The starting design was an antibody Fv directed at a pentapeptide repeat-containing protein from Parabacteroides. Its heavy and light chains lay across a row of the target's strands and the adjoining loops.

Target sequence: GKILSNFLLLRYLKKIFYNSVAELRVFKNCDLSNINLSGCGFYRVEFIGCKLTGTNFSESIFNHTTIRDCKGDYVIFSMSKLRNVSFNQCFLRGGGLDNCQFTNVEFEHCNLVEAEFHRTSLKGIDLTSSEIAGIRIGSIPGGELKGATVTSLQALDIARILGITIKD

Starting design: VH: EVKLQQSGAELVKPGASVKLSCTASGFDLTYYVMHWVKQRPGQGLEWIGRIYPKYNIIKYDPKFQGKATITVDMYSNIAYLRLTSLTSEDTAVYYCGRLEIPGVIALWGAGTTVTVSS VL: DIELTQSPSSVPVTLGESVSISCRSSTSLLDDNGNNYLYWFLQRPGQSPQLLIYYASNRYSGVSDRFSGSGSGTDFTLRISRVEAGDFGVYYCLQDFDFYDTFGSGTKLEIK

This is the structural model for those sequences.
Amino acid sequence: GKILSNFLLLRYLKKIFYNSVAELRVFKNCDLSNINLSGCGFYRVEFIGCKLTGTNFSESIFNHTTIRDCKGDYVIFSMSKLRNVSFNQCFLRGGGLDNCQFTNVEFEHCNLVEAEFHRTSLKGIDLTSSEIAGIRIGSIPGGELKGATVTSLQALDIARILGITIKD
Amino acid sequence: EVKLQQSGAELVKPGASVKLSCTASGFDLTYYVMHWVKQRPGQGLEWIGRIYPKYNIIKYDPKFQGKATITVDMYSNIAYLRLTSLTSEDTAVYYCGRLEIPGVIALWGAGTTVTVSS
Amino acid sequence: DIELTQSPSSVPVTLGESVSISCRSSTSLLDDNGNNYLYWFLQRPGQSPQLLIYYASNRYSGVSDRFSGSGSGTDFTLRISRVEAGDFGVYYCLQDFDFYDTFGSGTKLEIK
Repeated sequence: GKILSNFLLLRYLKKIFYNSVAELRVFKNCDLSNINLSGCGFYRVEFIGCKLTGTNFSESIFNHTTIRDCKGDYVIFSMSKLRNVSFNQCFLRGGGLDNCQFTNVEFEHCNLVEAEFHRTSLKGIDLTSSEIAGIRIGSIPGGELKGATVTSLQALDIARILGITIKD
Repeated sequence: EVKLQQSGAELVKPGASVKLSCTASGFDLTYYVMHWVKQRPGQGLEWIGRIYPKYNIIKYDPKFQGKATITVDMYSNIAYLRLTSLTSEDTAVYYCGRLEIPGVIALWGAGTTVTVSS
Repeated sequence: DIELTQSPSSVPVTLGESVSISCRSSTSLLDDNGNNYLYWFLQRPGQSPQLLIYYASNRYSGVSDRFSGSGSGTDFTLRISRVEAGDFGVYYCLQDFDFYDTFGSGTKLEIK
């Protein structure tokens, strides 16, 4: 696959990805901070070691995409359709993952602290290897977390989201 | 009570513009995706577009690009649909709808009738 | 654009009968994981649309179990059992599989 590592290529990527299927497969060590890649299709794409801080991926379709070793504070995936997507060793603090359709999405060893999940189902998702303190959800009974897997210690994080004070 | 209140009927001349409002009550519009849908007399539903105000994310069906502009005033909690260069083809009822979860548009306004006549 | 074609365009029905309505998509709405991105709405005369079914087969909260959705890929069916007076109106399918949403052409359910 192709490897991209240049800011000048980001303008070209925006033209390629706008409402079309991407031909590029690998983005390695790219700085994509704060760029607008909304409304794009990412099919069989890898982001490896990329800076995704504030990157706008809203309204996009991801299919068979890997995001690994990326730093994506406040990255925006809002309103995206994520199908067969893996997040591995990513920093996603405060990330917008709200109003998404998740189908076969994995989070492995990710920082999801204060990430937004309102109106995004986490059914079938294993959160046990990731940091979930302060995640934002709309409802506990029958809500975003229905069908997700957490550890016993992570249940304390969920209790704090409900406003419960935990004391030993 | 959670509801969407749409503005009243509009009678407008060809070539003019109109701005329709959809006022949200019982929830903060900032955090919800809002859809706009057109229905011509005796005809089916046509999706115009959607907006997510929190990040100002807006998508239009290509046939409405240039015709419709969707905005939100987060202070007043009102969603707007502006239609320009009006023709008889724009005579329709326009609905706003709130997305509950992806794919699920379950809260709707009652619609605003726009009549374009000379 | 994904086109949704509904058939029949109109169907007269006697109260208490059962009826099936078809929606055909120009391209598959099925993802690799078995999810179908198709939705059904009812619009009663003079009213705004009302959501009935999401993801092809799931009834929305408060919708009677007389409504059931089925099908996959390109061919979808809404079945209405024991039709009641409140079921008359126009039924629309909707897809949100790609970048744009599209409504079907509509099927009018009329009293016979």

All structures and binding verdicts here came from computed predictions, and none was measured. Binder residues carry H: or L: for the heavy or light chain, and target residues have no prefix. Numbering is sequential along each chain.

CDR-H2 covered Glu59, Ser78, Met79 and Asp98, CDR-H1 reached Arg119, and CDR-H3 rested H:Pro102 on Asn99, Cys100 and Gln101. The light chain met Lys81, Arg83, Gln101 and Thr103, with L:Phe99 against Gly39, Cys40 and Ile61. Each variant was made from, and compared with, the best design so far, called the baseline.

H:Val33Lys replaced a CDR-H1 valine that lay against Met79 and Asn99. The variant's predicted affinity came out far behind the baseline. No reliable pose emerged, so its contacts could not be read, but a long, charged side chain probably fitted poorly where a compact, nonpolar one had been.

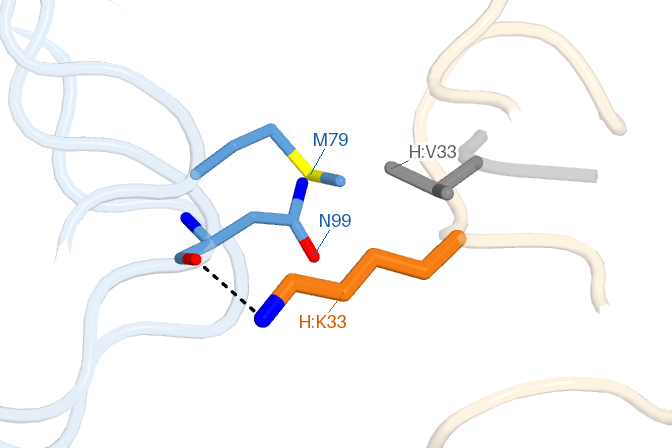
H:Val33Lys is shown with Met79 and Asn99, with the old side chain gray, the new one orange and the target's residues blue. In every panel, a dashed line is a polar contact in that particular model; the text counts only contacts that most of the models share.

H:Ile57Thr changed a CDR-H2 residue that touched Ser58, Glu59 and Met79. The predicted effect on binding was a large reduction. Threonine reached only Glu59, which suggested that isoleucine's extra nonpolar bulk was needed to cover Met79.

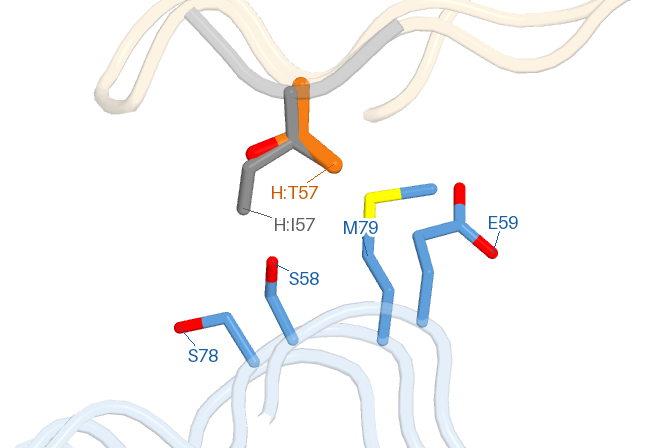
H:Ile57Thr is shown with Ser58, Glu59, Ser78 and Met79.

H:Leu99Gln altered a CDR-H3 leucine that only grazed Arg119. The modelled grip on the target tightened, and this variant became the baseline. Glutamine brushed Asn99 instead, while H:Tyr31 lost its backbone hydrogen bond to Arg119. An amide may have suited these polar surroundings, but the contacts did not explain the gain.

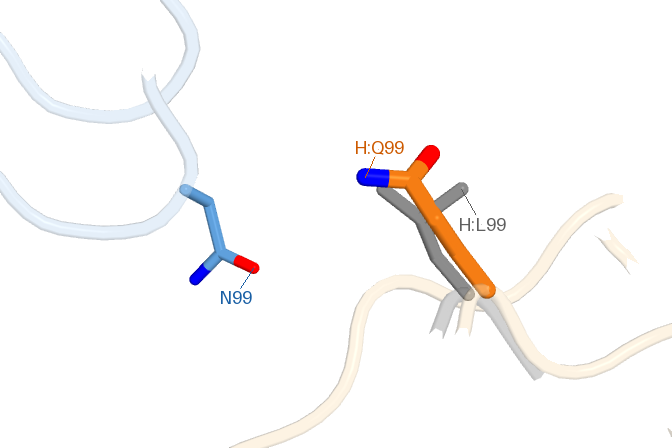
H:Leu99Gln is shown with Asn99.

H:Glu100Gln removed the charge from the next residue, which also had only marginal contact with Arg119. Computed affinity fell behind the baseline. Glutamine made the same faint contact, so the loss may have reflected an attraction between glutamate and arginine that acts even without close packing.

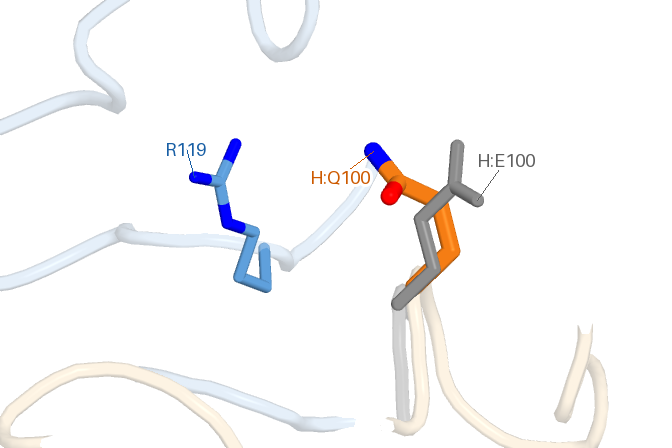
H:Glu100Gln is shown with Arg119.

H:Arg50Met replaced a CDR-H2 arginine that formed a salt bridge with Glu59, leaned on Met79 and sat near the like charge of Lys81. The result was a large reduction in predicted binding. Methionine kept the Met79 contact and H:Ile101 settled against Arg119, but the salt bridge was gone. That ion pair was apparently worth more than any relief from repulsion by Lys81.

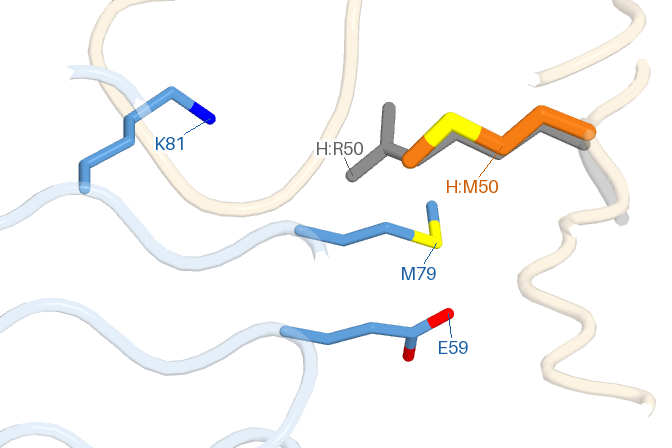
H:Arg50Met is shown with Glu59, Met79 and Lys81.

L:Phe97Val changed a CDR-L3 residue that lay against Arg83 and hydrogen-bonded to it through the backbone. The predicted grip loosened greatly. Valine kept the hydrogen bond but lost the packing. Elsewhere, H:Glu100 gained a salt bridge with Arg119 and H:Arg50 was no longer close to Lys81, yet neither change compensated. A short side chain branched next to the backbone may have supported this loop poorly.

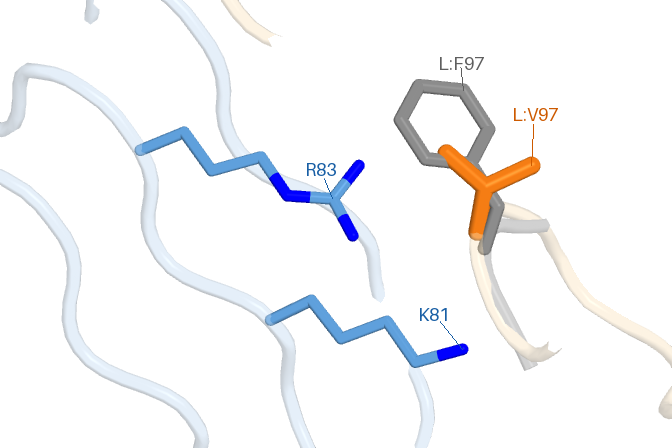
L:Phe97Val is shown with Lys81 and Arg83.

L:Asp96Glu lengthened the neighboring aspartate, which hydrogen-bonded to Gln101. The variant trailed the baseline in predicted affinity. Glutamate retained that bond and added contact with Lys81, so the contacts offered no clear reason. The longer, more flexible side chain may have been costlier to hold in place.

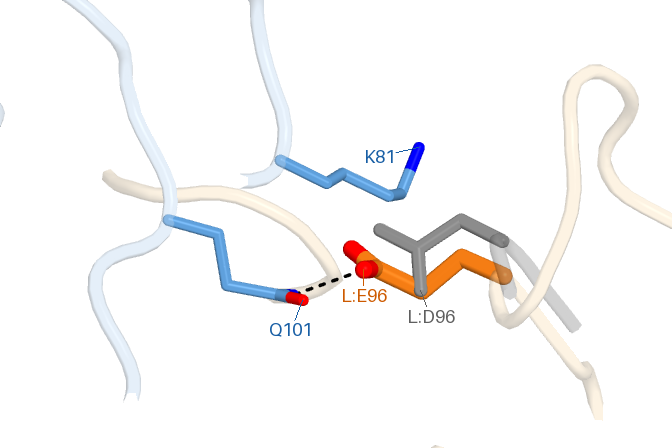
L:Asp96Glu is shown with Lys81 and Gln101.

H:Lys59Tyr exchanged a CDR-H2 lysine that rested against the target's Glu59. The computed effect was a reduction in binding. Tyrosine touched the same glutamate, but without a positive charge it presumably complemented that residue less well.

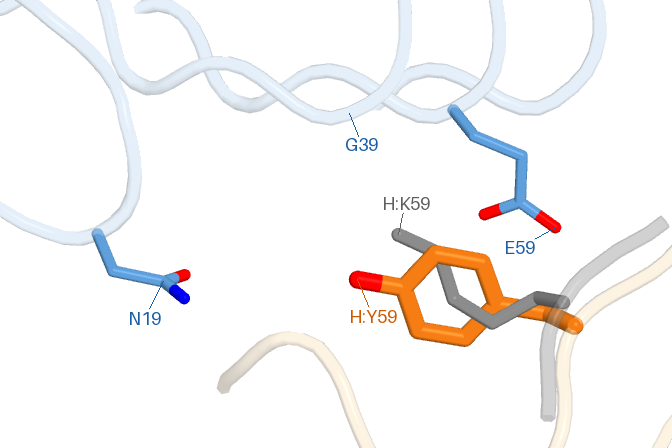
H:Lys59Tyr is shown with Asn19, Gly39 and Glu59.

L:Tyr37Asn shortened a CDR-L1 residue that contacted Arg83 and Gln101 and hydrogen-bonded to Thr103. The modelled grip loosened. Asparagine merely skimmed Lys81, and the binder shifted its pose. New contacts included a salt bridge from H:Lys59 to Glu59 and a backbone hydrogen bond from L:Asp32 to Arg83, while H:Val33 lost touch with Asn99. The tyrosine's ring and hydroxyl had probably helped to seat the Fv.

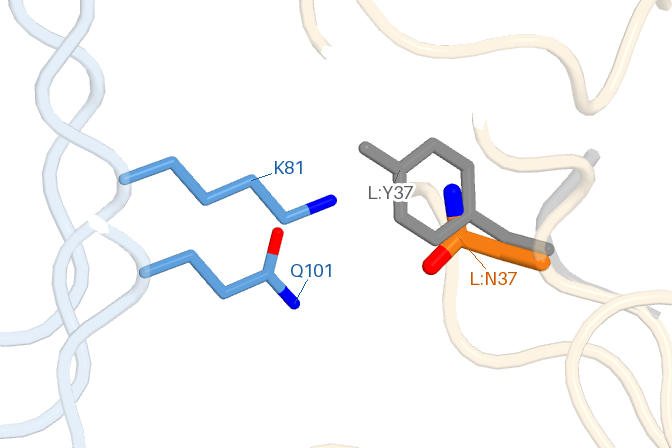
L:Tyr37Asn is shown with Lys81 and Gln101, with the old binder superimposed on the new pose.

H:Tyr32His changed a CDR-H1 tyrosine that, in the baseline, lay against Arg119 and hydrogen-bonded to it. Predicted affinity came out about even, and the mutation was not carried forward. Histidine preserved both interactions, suggesting that a smaller polar ring could do the same job.

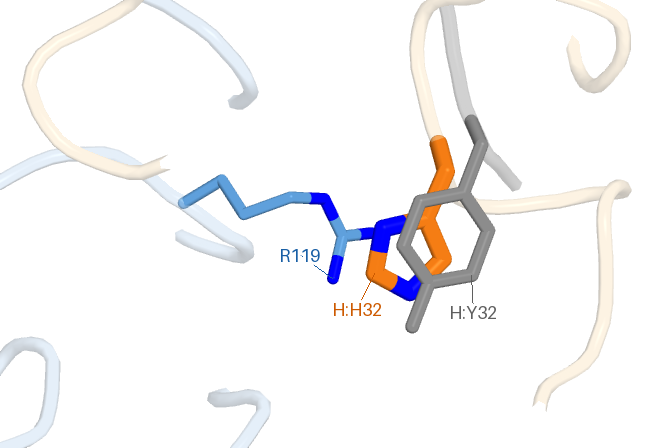
H:Tyr32His is shown with Arg119.

L:Asn33Arg replaced a CDR-L1 asparagine that hydrogen-bonded to Asn84 and touched Thr103. Binding was predicted to decline. Arginine still touched Thr103 but bonded to Asn104 instead, leaving L:Asp32 to bond with Asn84. L:Asp31 also gained packing with Thr103, and H:Ile101 with Arg119. These contacts did not account for the loss, although added positive charge may have been unwelcome in the region of Arg83.

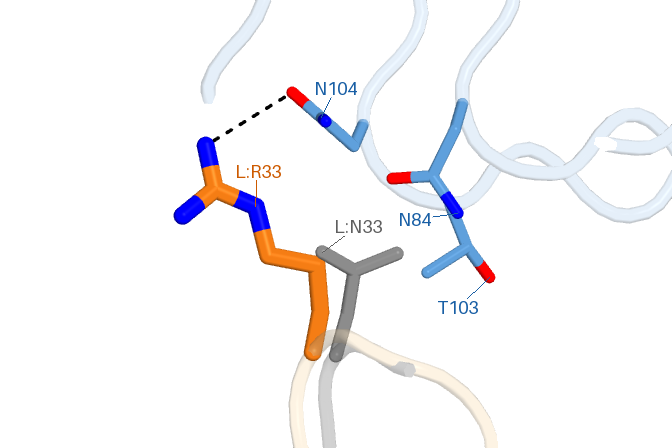
L:Asn33Arg is shown with Asn84, Thr103 and Asn104.

H:Ile101Trp enlarged a CDR-H3 residue that scarcely reached Arg119. The computed grip tightened, and the mutation joined H:Leu99Gln in the baseline. Tryptophan spread across Arg119, Thr120, Ser121, Gly143 and Glu144. Its broad ring probably covered loop surface that isoleucine had left unused, and aromatic rings generally make good partners for arginine.

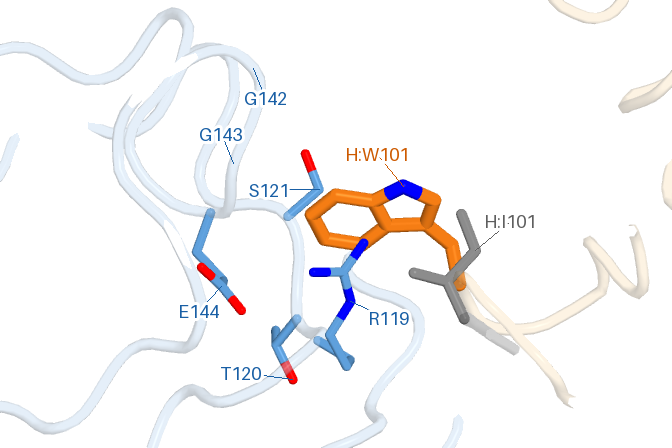
H:Ile101Trp is shown with Arg119, Thr120, Ser121, Gly142, Gly143 and Glu144.

H:Gly103Met added a side chain in the same loop, where glycine made only glancing contact with Gln101. Predicted affinity came out behind the baseline. Methionine found no lasting contact with the target, although H:Tyr55 met Ile76 and H:Arg50 was no longer near Lys81. The loop may have relied on glycine's small size or backbone freedom.

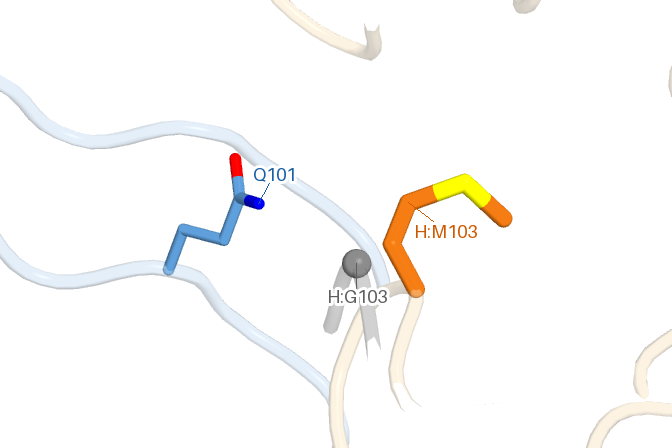
H:Gly103Met is shown with Gln101.

H:Tyr55Arg replaced a CDR-H2 tyrosine that rested on Ser78. The predicted effect on binding was an improvement, and the mutation entered the baseline. Arginine kept the packing, hydrogen-bonded to Ser78 and formed a salt bridge with Asp98, while H:Tyr31 gained a backbone hydrogen bond to Asn99. The likely advantage was a long, positive side chain that could serve both the hydroxyl and the carboxylate.

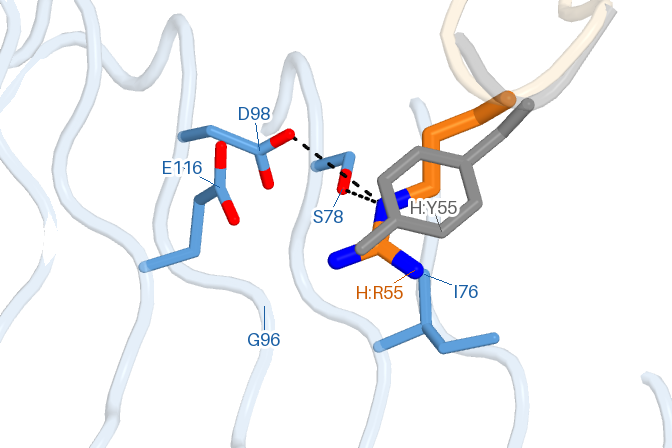
H:Tyr55Arg is shown with Ile76, Ser78, Gly96, Asp98 and Glu116.

L:Phe97Leu returned to the phenylalanine that lay against Arg83 and bonded to it through the backbone. The modelled grip neither tightened nor loosened appreciably, and phenylalanine was retained. Like valine, leucine kept the hydrogen bond and lost the packing, so that loss alone could not explain valine's poor showing. Leucine's greater length or more distant branch point may have suited the loop, though the two were tested on different baselines.

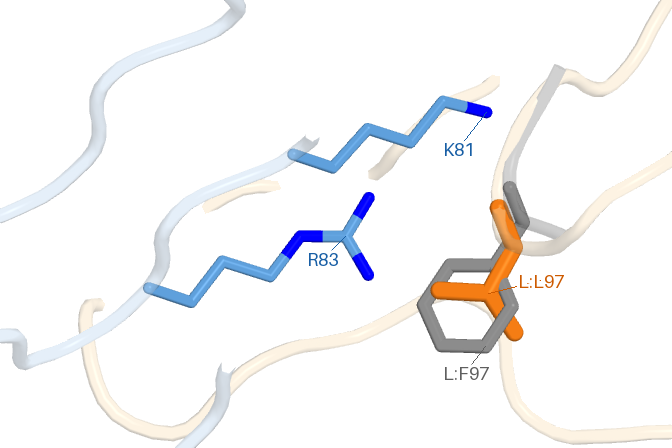
L:Phe97Leu is shown with Lys81 and Arg83.

H:Tyr32Ser removed the ring that lay against Arg119. Computed affinity dropped below the baseline. Serine only brushed Asn99 and Arg119, and H:Arg98 now pressed against Arg119, bringing like charges together. H:Lys54 lost its salt bridge with Glu116, and H:Tyr52 and H:Arg55 lost their packing with Ser78, the latter gaining contact with Ile76. Taken with the histidine variant, this suggested that the position needed a ring more than a hydroxyl.

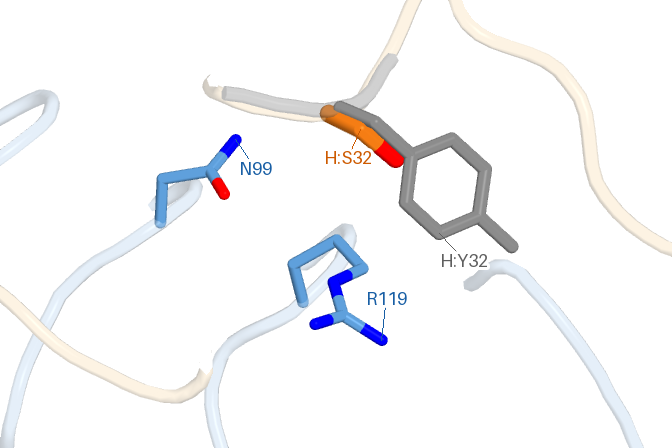
H:Tyr32Ser is shown with Asn99 and Arg119.

The best design overall carried H:Leu99Gln, H:Ile101Trp and H:Tyr55Arg. It was predicted to bind far better than the starting design, and its interface was modelled with confidence.

Final design: VH: EVKLQQSGAELVKPGASVKLSCTASGFDLTYYVMHWVKQRPGQGLEWIGRIYPKRNIIKYDPKFQGKATITVDMYSNIAYLRLTSLTSEDTAVYYCGRQEWPGVIALWGAGTTVTVSS VL: DIELTQSPSSVPVTLGESVSISCRSSTSLLDDNGNNYLYWFLQRPGQSPQLLIYYASNRYSGVSDRFSGSGSGTDFTLRISRVEAGDFGVYYCLQDFDFYDTFGSGTKLEIK

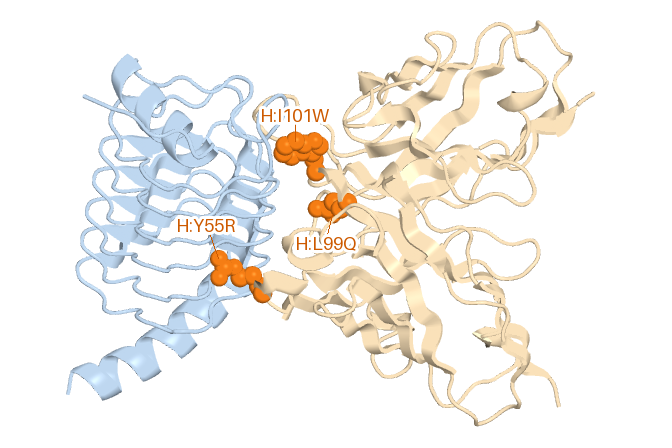
The final complex is shown with the target pale blue, the binder pale orange and the side chains that differ from the start as orange spheres.

Against this target, the predictions favored positive side chains facing the acidic residues: H:Arg50 and H:Lys59 at Glu59, and H:Arg55 at Asp98. Around Met79 they favored the nonpolar H:Val33 and H:Ile57. Near Arg119 they favored a tyrosine or histidine ring at H:32, a negative charge at H:100 and a broad tryptophan at H:101, with glutamine preferred to leucine at H:99. On the light chain, they favored L:Tyr37 spanning Arg83, Gln101 and Thr103, the short polar L:Asn33 and L:Asp96, and phenylalanine or leucine at L:97. H:Tyr52, H:Lys54, H:Pro102 and L:Phe99 also formed part of the interface but were never varied.

The predictions argued against removing complementary charges, putting lysine at H:33, and placing small side chains at H:32, H:57, L:37 or L:97. Added length was also disfavored at L:33, L:96 and H:103. Extra bulk was predicted to help at H:101, where there was open target surface for it to cover.